The target was a peptidase inhibitor family I36 protein, with this sequence: MISKPTARLAATLLAIGTAMTTSAAAQAASCPSGQFCAWTDADFGGQRTNWSGDDHDWEDPIQDQDSSWANHGISGPGIKDHVQVYENPGLVGFGTVCLGPGQEITSNGWANDSGDSHTWKMEC

The starting design was a minibinder with this sequence: SEENEAKKRLMRKIEKIVEEGVKAGKTPDEIVAEVEKEIDPNNMGEFAKQILESVKEMIEKMLAARS

Computed backbone of the complex, before any changes:
Amino acid sequence: MISKPTARLAATLLAIGTAMTTSAAAQAASCPSGQFCAWTDADFGGQRTNWSGDDHDWEDPIQDQDSSWANHGISGPGIKDHVQVYENPGLVGFGTVCLGPGQEITSNGWANDSGDSHTWKMEC
Amino acid sequence: SEENEAKKRLMRKIEKIVEEGVKAGKTPDEIVAEVEKEIDPNNMGEFAKQILESVKEMIEKMLAARS
């Protein structure tokens, strides 16, 4: 639960280290509709990065740090709604996870901390 | 971590098997059989399905690029 917004402290911070714990389900639900999300910790924890399109060269904090994933992409005729993650930039090398529309993955030992690019595709 | 480094070493070894197999004209089935020998139960065997699906994709991409 969010105990208080750091913005109200106008000054703070922010971030002053207010610790908030939320459930994995709430974190996965936070992934915007139409987007692919990846988190630096398992169970949708840590820092989230999200995209509406492809990214051929992931950056910090998610580069080589992805540990959970959610595909909230939109489905429909002719729409690429599956997401394939790759171990290297440029969509080369091993595919790590491939997520269909609506799929959420809390952890995957093969894919963990290995992602460097992704593309939307019609199927896995 | 040591598991992540072991995973990366396995990835590189398998990529080499696939690359060399395609260049040598091996069939996809022959290449997959060689890769399967590298996936033992004590070293990433639980991910065998994911590894083999990715291997099949790599083979398809390499063969398409040669056409």

All structures and effects on binding described here were inferred by computation, and none was observed in an experiment.

The first step was K7Q+E15R+M58W. On the binder's first helix, Lys7 lay against target Trp110 and hydrogen-bonded to Ser114 and the backbone of Trp110 and Asn112, while binder Glu15 sat near the like-charged target Glu87. Both Glu15 and Met58, on the third helix, touched target Phe94. The modelled interaction got much weaker. The variant could not be placed reliably on the target, so the cause was unclear, but any benefit from putting a positive charge near Glu87 was evidently outweighed.

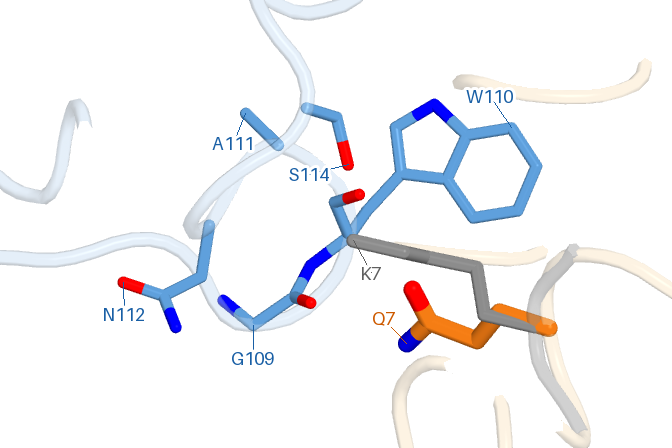
K7Q overlaid on the earlier design's pose near target Trp110, Asn112 and Ser114, with the old side chain gray, the new one orange and the target's residues blue. These views use one predicted model apiece and draw its polar contacts as dashes; the text follows the consensus of the predictions, so the two can differ.

Again from the starting design, I14L+S54A changed two binder residues that touched target Phe94: Ile14 on the first helix and Ser54 on the third, which also hydrogen-bonded to the backbone of target Gly95. The pair was predicted to diminish binding. No dependable pose emerged to separate the effect of leucine's different branching from that of the missing hydroxyl.

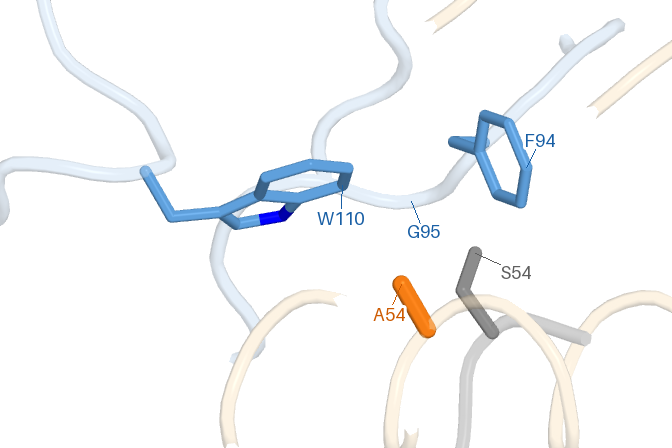
S54A beside target Phe94, Gly95 and Trp110.

K7E+E15L returned to binder Lys7, with its hydrogen bonds to the target's Trp110 loop, and binder Glu15, beside target Glu87 and Phe94. The modelled interaction became far weaker, and the starting design stayed in place. The variant's position was uncertain. One possibility was that a glutamate at position 7 sat poorly among the backbone oxygens that had accepted hydrogen bonds from lysine.

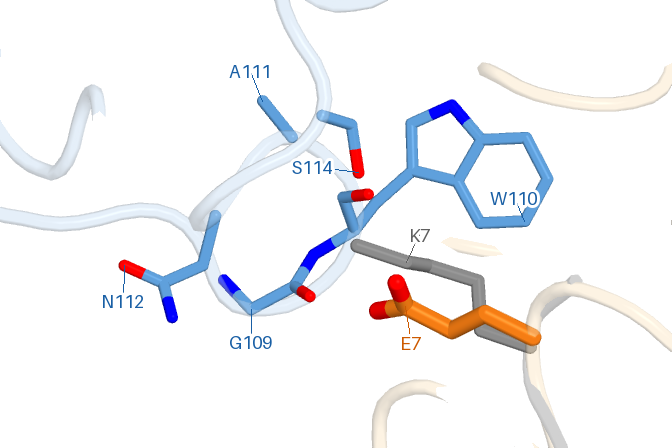
K7E overlaid on the earlier pose, with target Trp110, Asn112 and Ser114.

Next came M11R+M44W. Binder Met11, on the first helix, rested against target Phe94 and Trp110, whereas Met44, on the third, had no consistent contact with the target. These mutations were predicted to boost binding greatly, and both were carried forward in the best design so far.

Arg11 kept both aromatic contacts and added a salt bridge to target Glu87 and hydrogen bonds to Ser114 and the Trp110 backbone. Binder Trp44 and Leu10 now touched Trp110 too, and binder Phe47 reached target Asn108. Binder Lys7 exchanged its bond to target Ser114 for one to the Gly109 backbone. Arginine probably suited the site because its hydrocarbon stem could pack like methionine while its charged tip satisfied nearby polar groups, and the large ring of Trp44 plausibly helped cover Trp110. Since the mutations arrived together, neither could take sole credit.

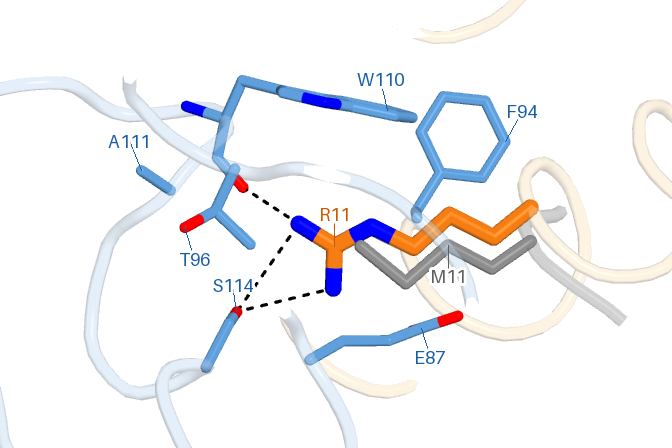
M11R among target Glu87, Phe94, Trp110 and Ser114.

V32I+F47Y paired a mutation on the binder's second helix, where Val32 had no lasting target contact, with one on the third, where Phe47 lay against target Asn108, Gly109 and Trp110. The modelled interaction got much weaker. Tyr47 retained only Gly109 and Trp110. Elsewhere, binder Lys7 and Gln50 lost their hydrogen bonds to the backbone of target Asn112 and Thr96, respectively, and binder Glu57 stopped packing against target Tyr86. Such scattered losses suggested a shift in how the binder sat, which either mutation might have caused.

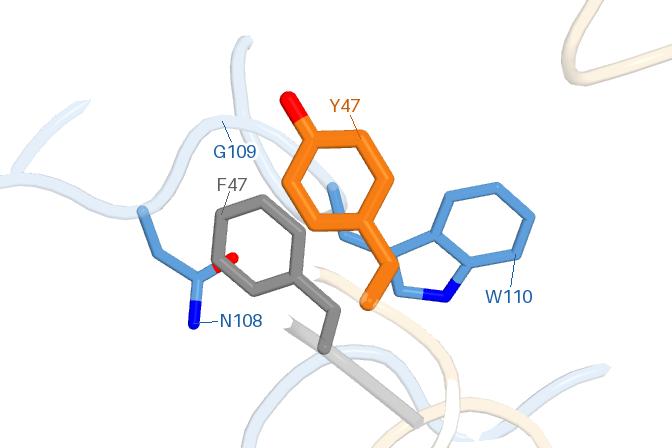
F47Y beside target Asn108, Gly109 and Trp110.

In E15M+S54A+K56R, the binder residues replaced were Glu15, near target Glu87 and Phe94; Ser54, against target Phe94 and bonded to the Gly95 backbone; and Lys56, which had no regular partner on the target. The combination was predicted to diminish binding. Met15 and Ala54 both touched Phe94, and Arg56 stayed unengaged. The like-charge pairing with Glu87 was gone, but so was all contact between position 54 and Gly95, which may have cost more than was gained.

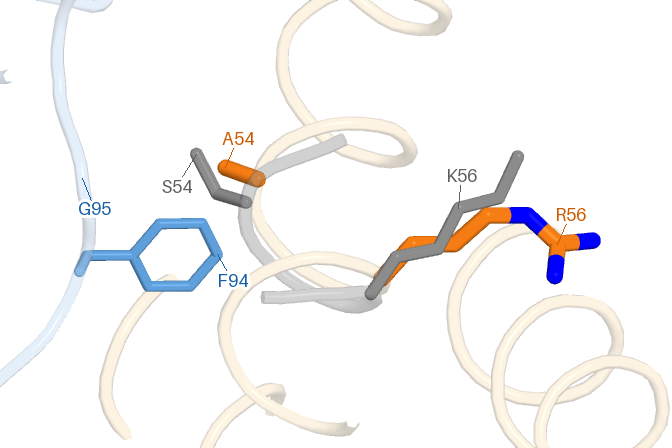
S54A and K56R, shown with target Phe94 and Gly95.

R11P+F47L+E57Q altered binder Arg11, with its network around target Glu87 and Trp110, and binder Phe47, on the Trp110 loop. It also replaced binder Glu57, which touched and hydrogen-bonded to target Tyr86 and formed a salt bridge with Lys121. A far weaker modelled interaction resulted, with no trustworthy pose. Proline was a natural suspect, since it lacks arginine's polar tip and tends to disrupt a helix, although glutamine also removed the charge needed for the Lys121 salt bridge.

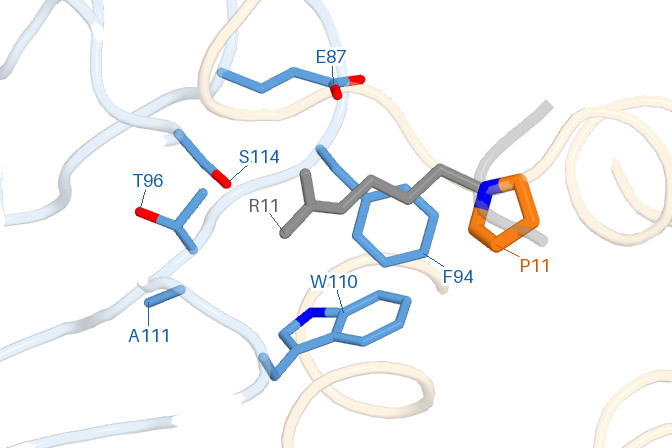
R11P overlaid on the earlier pose, with target Glu87, Phe94, Trp110 and Ser114.

F47V+I51L changed neighbouring turns of the binder's third helix, where Phe47 covered target Asn108 through Trp110 and Ile51 touched target Phe94 and Trp110. This step was predicted to diminish binding sharply, and the binder found no clear placement. Both replacements were hydrophobic, which suggested that size and shape mattered here as well: valine offers much less surface than a phenyl ring.

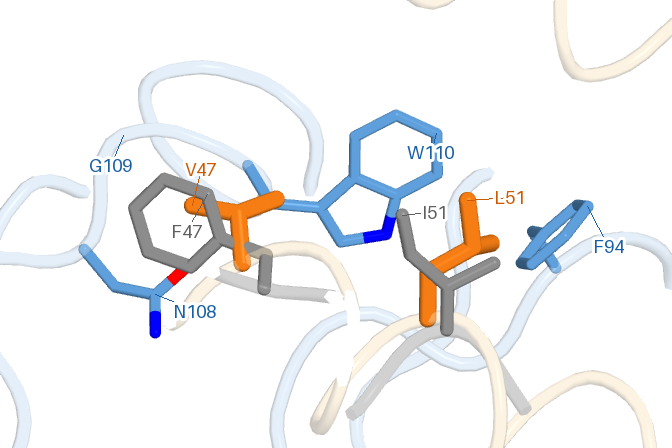
F47V and I51L overlaid on the earlier pose, near target Phe94, Asn108 and Trp110.

The next step was N4R+F47R+Q50V. Binder Asn4, early in the first helix, only grazed target Asn112 and Asp113. Binder Phe47 and Gln50 both leaned on target Trp110, and Gln50 hydrogen-bonded to target Asn108 and the Thr96 backbone. The modelled interaction weakened greatly. New contacts could not be assigned, but valine's side chain cannot form glutamine's hydrogen bonds, and losing the ring at position 47 may have added to the cost.

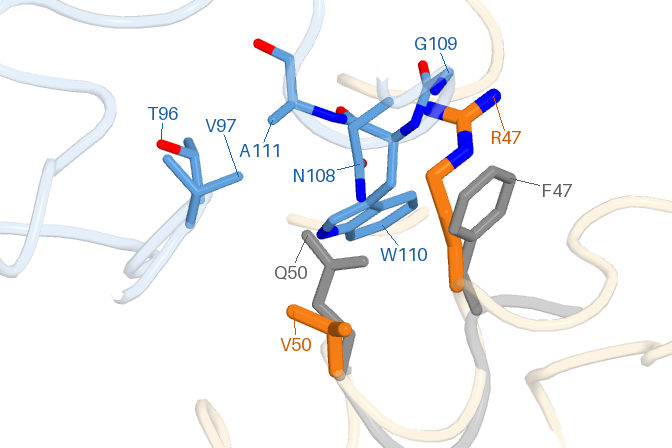
Q50V and F47R overlaid on the earlier pose, with target Thr96, Asn108 and Trp110.

K7T+S54N replaced two binder residues that hydrogen-bonded to the target's backbone, Lys7 at Gly109, Trp110 and Asn112, and Ser54 at Gly95. Together they were predicted to diminish binding substantially. Thr7 still touched Trp110 but made none of lysine's bonds, while Asn54 kept the contacts serine had made. The lost bonds were the visible change but not necessarily the cause, since threonine is a poor helix former and asparagine needs more room than serine.

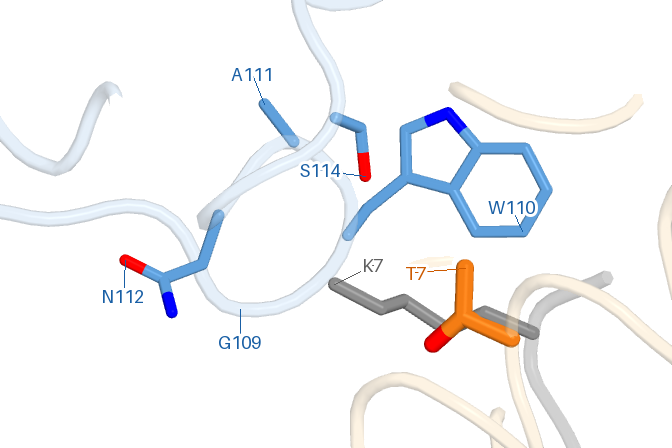
K7T beside target Gly109, Trp110 and Asn112.

L10V+R11V+I51L acted on the binder's cluster around target Trp110. Leu10, Arg11 and Ile51 all touched that residue, and the latter two also met target Phe94. The modelled interaction got far weaker, leaving no convincing arrangement of the complex. Two short valines probably covered Trp110 less well, and neither could reproduce arginine's salt bridge or hydrogen bonds.

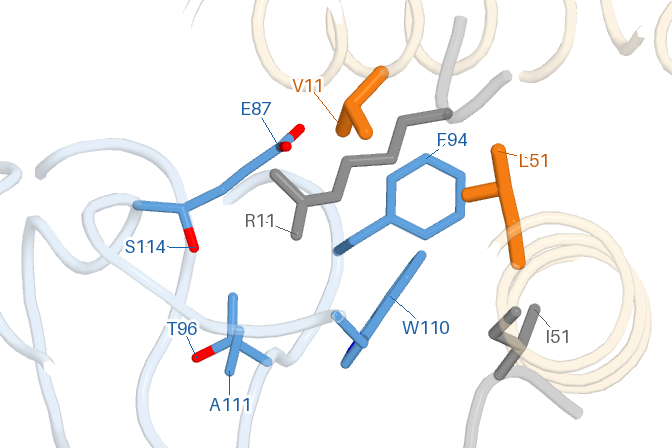
R11V and I51L with target Glu87, Phe94 and Trp110.

R11M+W44F restored methionine where binder Arg11 had bonded to target Glu87, Ser114 and the Trp110 backbone, and put phenylalanine where binder Trp44 had rested on Trp110. The pair was predicted to diminish binding by a wide margin. Met11 and Phe44 preserved the aromatic contacts, but arginine's polar network vanished, and binder Lys7 switched from target Gly109 back to Ser114. Merely touching the target's rings seemed insufficient, with the polar bonds, the larger ring at position 44, or both adding something important.

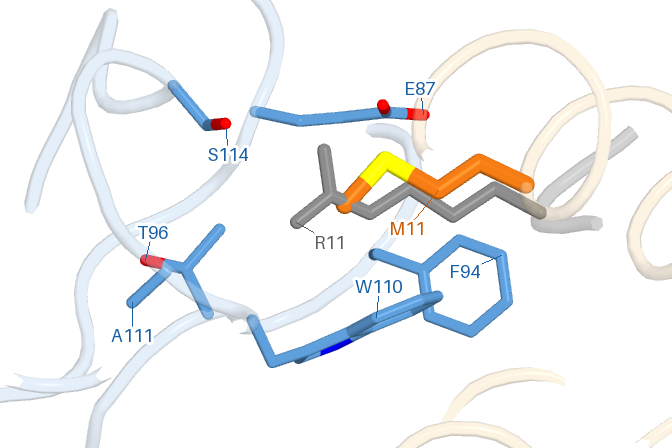
R11M among target Glu87, Phe94, Trp110 and Ser114.

R11V+F47L again changed binder Arg11, which spanned target Glu87, Phe94 and Trp110, this time along with binder Phe47, against target Asn108 through Trp110. The modelled interaction became much weaker, and the pose was too uncertain to interpret. Both side chains had shrunk, so lost polar bonds and thinner coverage of Trp110 were plausible causes.

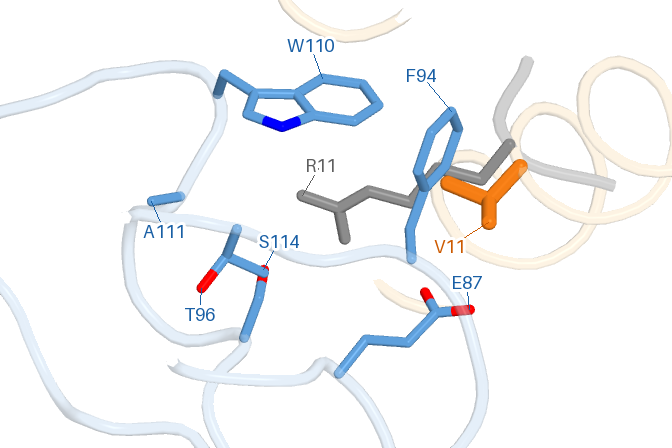
R11V with target Glu87, Phe94, Trp110 and Ser114.

W44F+S54A involved binder Trp44, against target Trp110, and binder Ser54, against target Phe94 and bonded to Gly95. These mutations were predicted to diminish binding greatly. Phe44 still met Trp110, but Ala54 kept only Phe94. Binder Phe47 lost target Asn108, although binder Arg11 gained packing against target Glu87. The drop exceeded those in earlier steps containing S54A, hinting that phenylalanine was an inadequate substitute for the broader tryptophan.

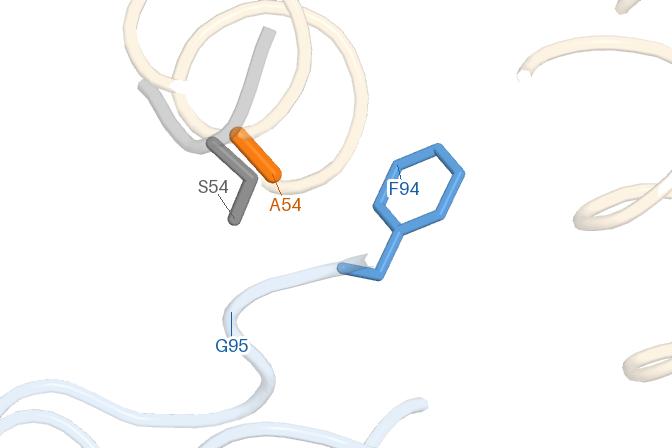
S54A beside target Phe94 and Gly95.

Q50K+I51V changed the middle of the binder's third helix. Gln50 had hydrogen-bonded to target Thr96 and Asn108 while touching Trp110, and binder Ile51 had contacted target Phe94 and Trp110. The modelled interaction got much weaker, with no reliable structure for the complex. A glutamine amide can both donate and accept hydrogen bonds, whereas lysine's charged tip only donates, so the exchange may have spoiled a polar fit. The shorter valine may also have left a gap.

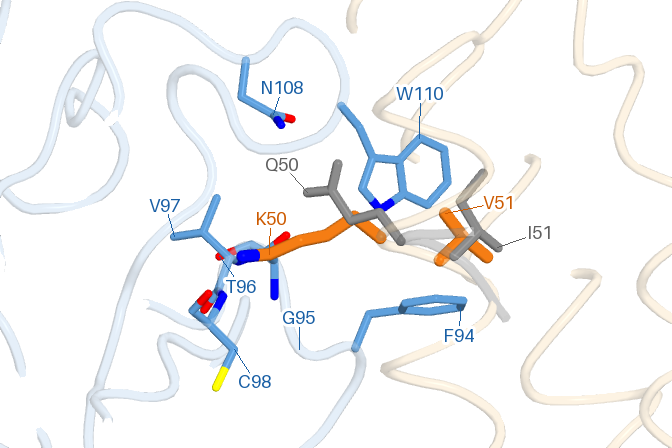
Q50K and I51V overlaid on the earlier pose, with target Phe94, Thr96, Asn108 and Trp110.

R11M+F47Y+S54A combined mutations at binder Arg11, the partner of target Glu87 and Ser114; Phe47, on the target's Trp110 loop; and Ser54, bonded to target Gly95. The set was predicted to diminish binding. Met11 kept only the aromatic contacts and Ala54 only target Phe94, while binder Lys7 again traded target Gly109 for Ser114. Tyr47 touched Gly109 and Trp110 and now hydrogen-bonded to the Gly109 backbone. The decline was milder than with R11M+W44F, perhaps because Trp44 remained or because tyrosine's new bond partly compensated.

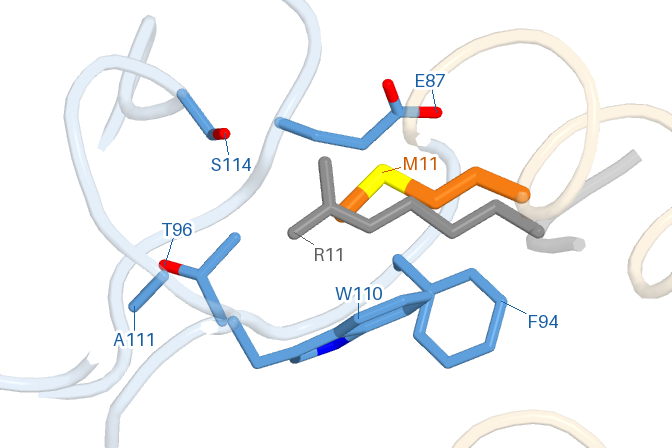
R11M beside target Glu87, Phe94, Trp110 and Ser114.

N4D+K7A was made, like every step since M11R+M44W, on that double mutant. Binder Asn4 had lightly brushed target Asn112 and Asp113, and binder Lys7 had lain on target Trp110 while bonding to the backbone of Gly109, Trp110 and Asn112. The modelled interaction got stronger, and both mutations joined the best design so far.

Asp4 hydrogen-bonded to Asn112, despite sitting near the like-charged Asp113. Ala7 still touched Trp110, and binder Arg11 gained packing against target Glu87. Lysine's hydrogen bonds were therefore dispensable in this setting. Alanine is small and favors helices, so it may have supported the fold and left room for Arg11 in a way threonine had not, though its share could not be separated from that of Asp4.

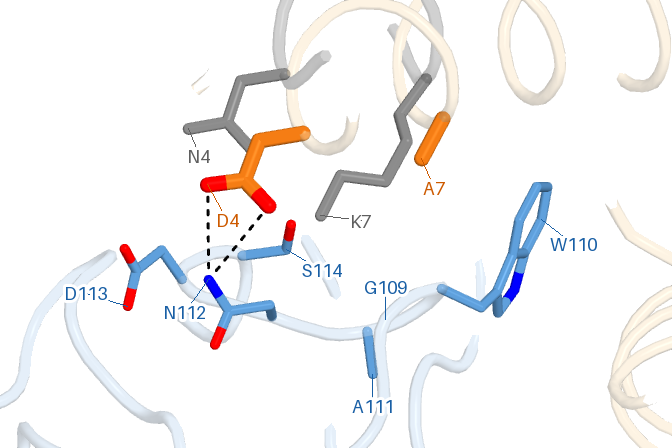
K7A and N4D with target Trp110, Asn112 and Asp113.

R11M+W44M put the original methionines back into this new background. Binder Arg11 had engaged target Glu87, Phe94, Trp110 and Ser114, and binder Trp44 had lain against Trp110. The reversal was predicted to diminish binding severely, and no well-defined pose remained. The design apparently still depended on one or both of these residues.

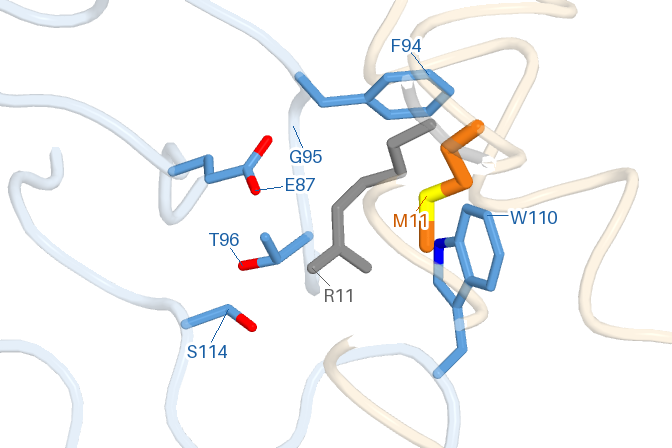
R11M overlaid on the earlier pose, with target Glu87, Phe94, Trp110 and Ser114.

F47Y+E53R+S54A lay entirely on the binder's third helix. Phe47 had covered target Asn108, Gly109 and Trp110, Glu53 had no persistent target contact, and Ser54 had touched target Phe94 and bonded to the Gly95 backbone. The combination was predicted to boost binding, and all three mutations were kept.

Tyr47 preserved phenylalanine's contacts and added a hydrogen bond to the Gly109 backbone, and Arg53 reached target Cys124. Ala54 gave up serine's hydrogen bond but nestled against both Phe94 and Gly95. F47Y and S54A had each appeared in less favorable variants, where the interpretable poses lacked their respective contacts with Asn108 and Gly95. Their value thus seemed to depend on context, possibly supplied by Arg53 or the altered first helix.

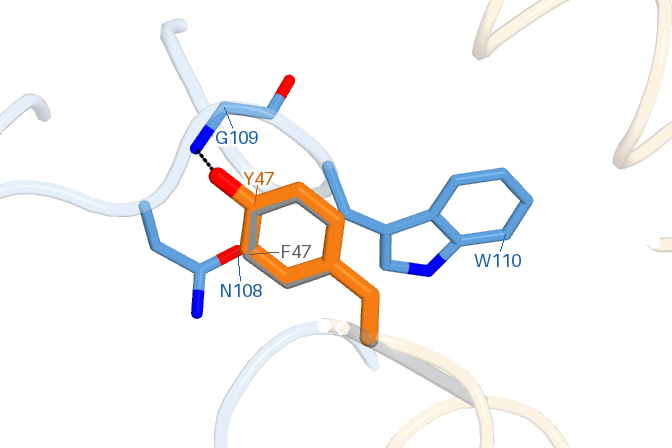
F47Y with target Asn108, Gly109 and Trp110.

The best design overall carried N4D+K7A+M11R+M44W+F47Y+E53R+S54A, and its modelled interaction was far stronger than that of the starting design. Its sequence was: SEEDEAAKRLRRKIEKIVEEGVKAGKTPDEIVAEVEKEIDPNNWGEYAKQILRAVKEMIEKMLAARS

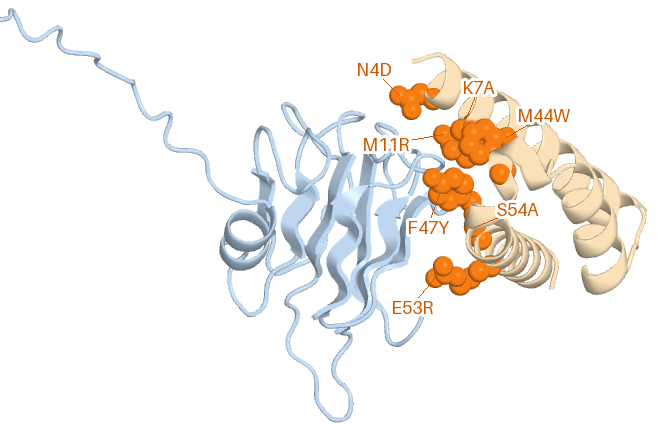
The whole final complex, with the target pale blue, the binder pale orange and the side chains that differ from the start as orange spheres.

The predictions favored a binder whose first and third helices enclosed two aromatic residues in the target's loops, Trp110 and Phe94. Binder Ala7, Leu10, Trp44, Tyr47, Gln50 and Ile51 surrounded Trp110, while Ile14, Glu15, Ala54 and Met58 met Phe94. Position 11 linked these patches and was best served by arginine, which touched both while bonding to target Glu87, Ser114 and the Trp110 backbone. The preferred designs also had tryptophan at 44, an aromatic ring at 47, isoleucine at 51, and glutamine at 50 to bond with target Thr96 and Asn108.

Around that core, the predictions favored alanine at 7 together with aspartate at 4, and a small side chain at 54, where alanine did best alongside Tyr47 and Arg53. Charged binder residues completed the rim, with Arg12 paired to target Glu87, Glu57 to target Tyr86 and Lys121, and Lys61 to Tyr86. The predictions disfavored combinations that removed Arg11, shrank Trp44, took the ring from position 47, altered Gln50 or Ile51, or put glutamine, glutamate or threonine at 7. Because every step changed several residues, these preferences were better supported for the combinations than for any mutation alone.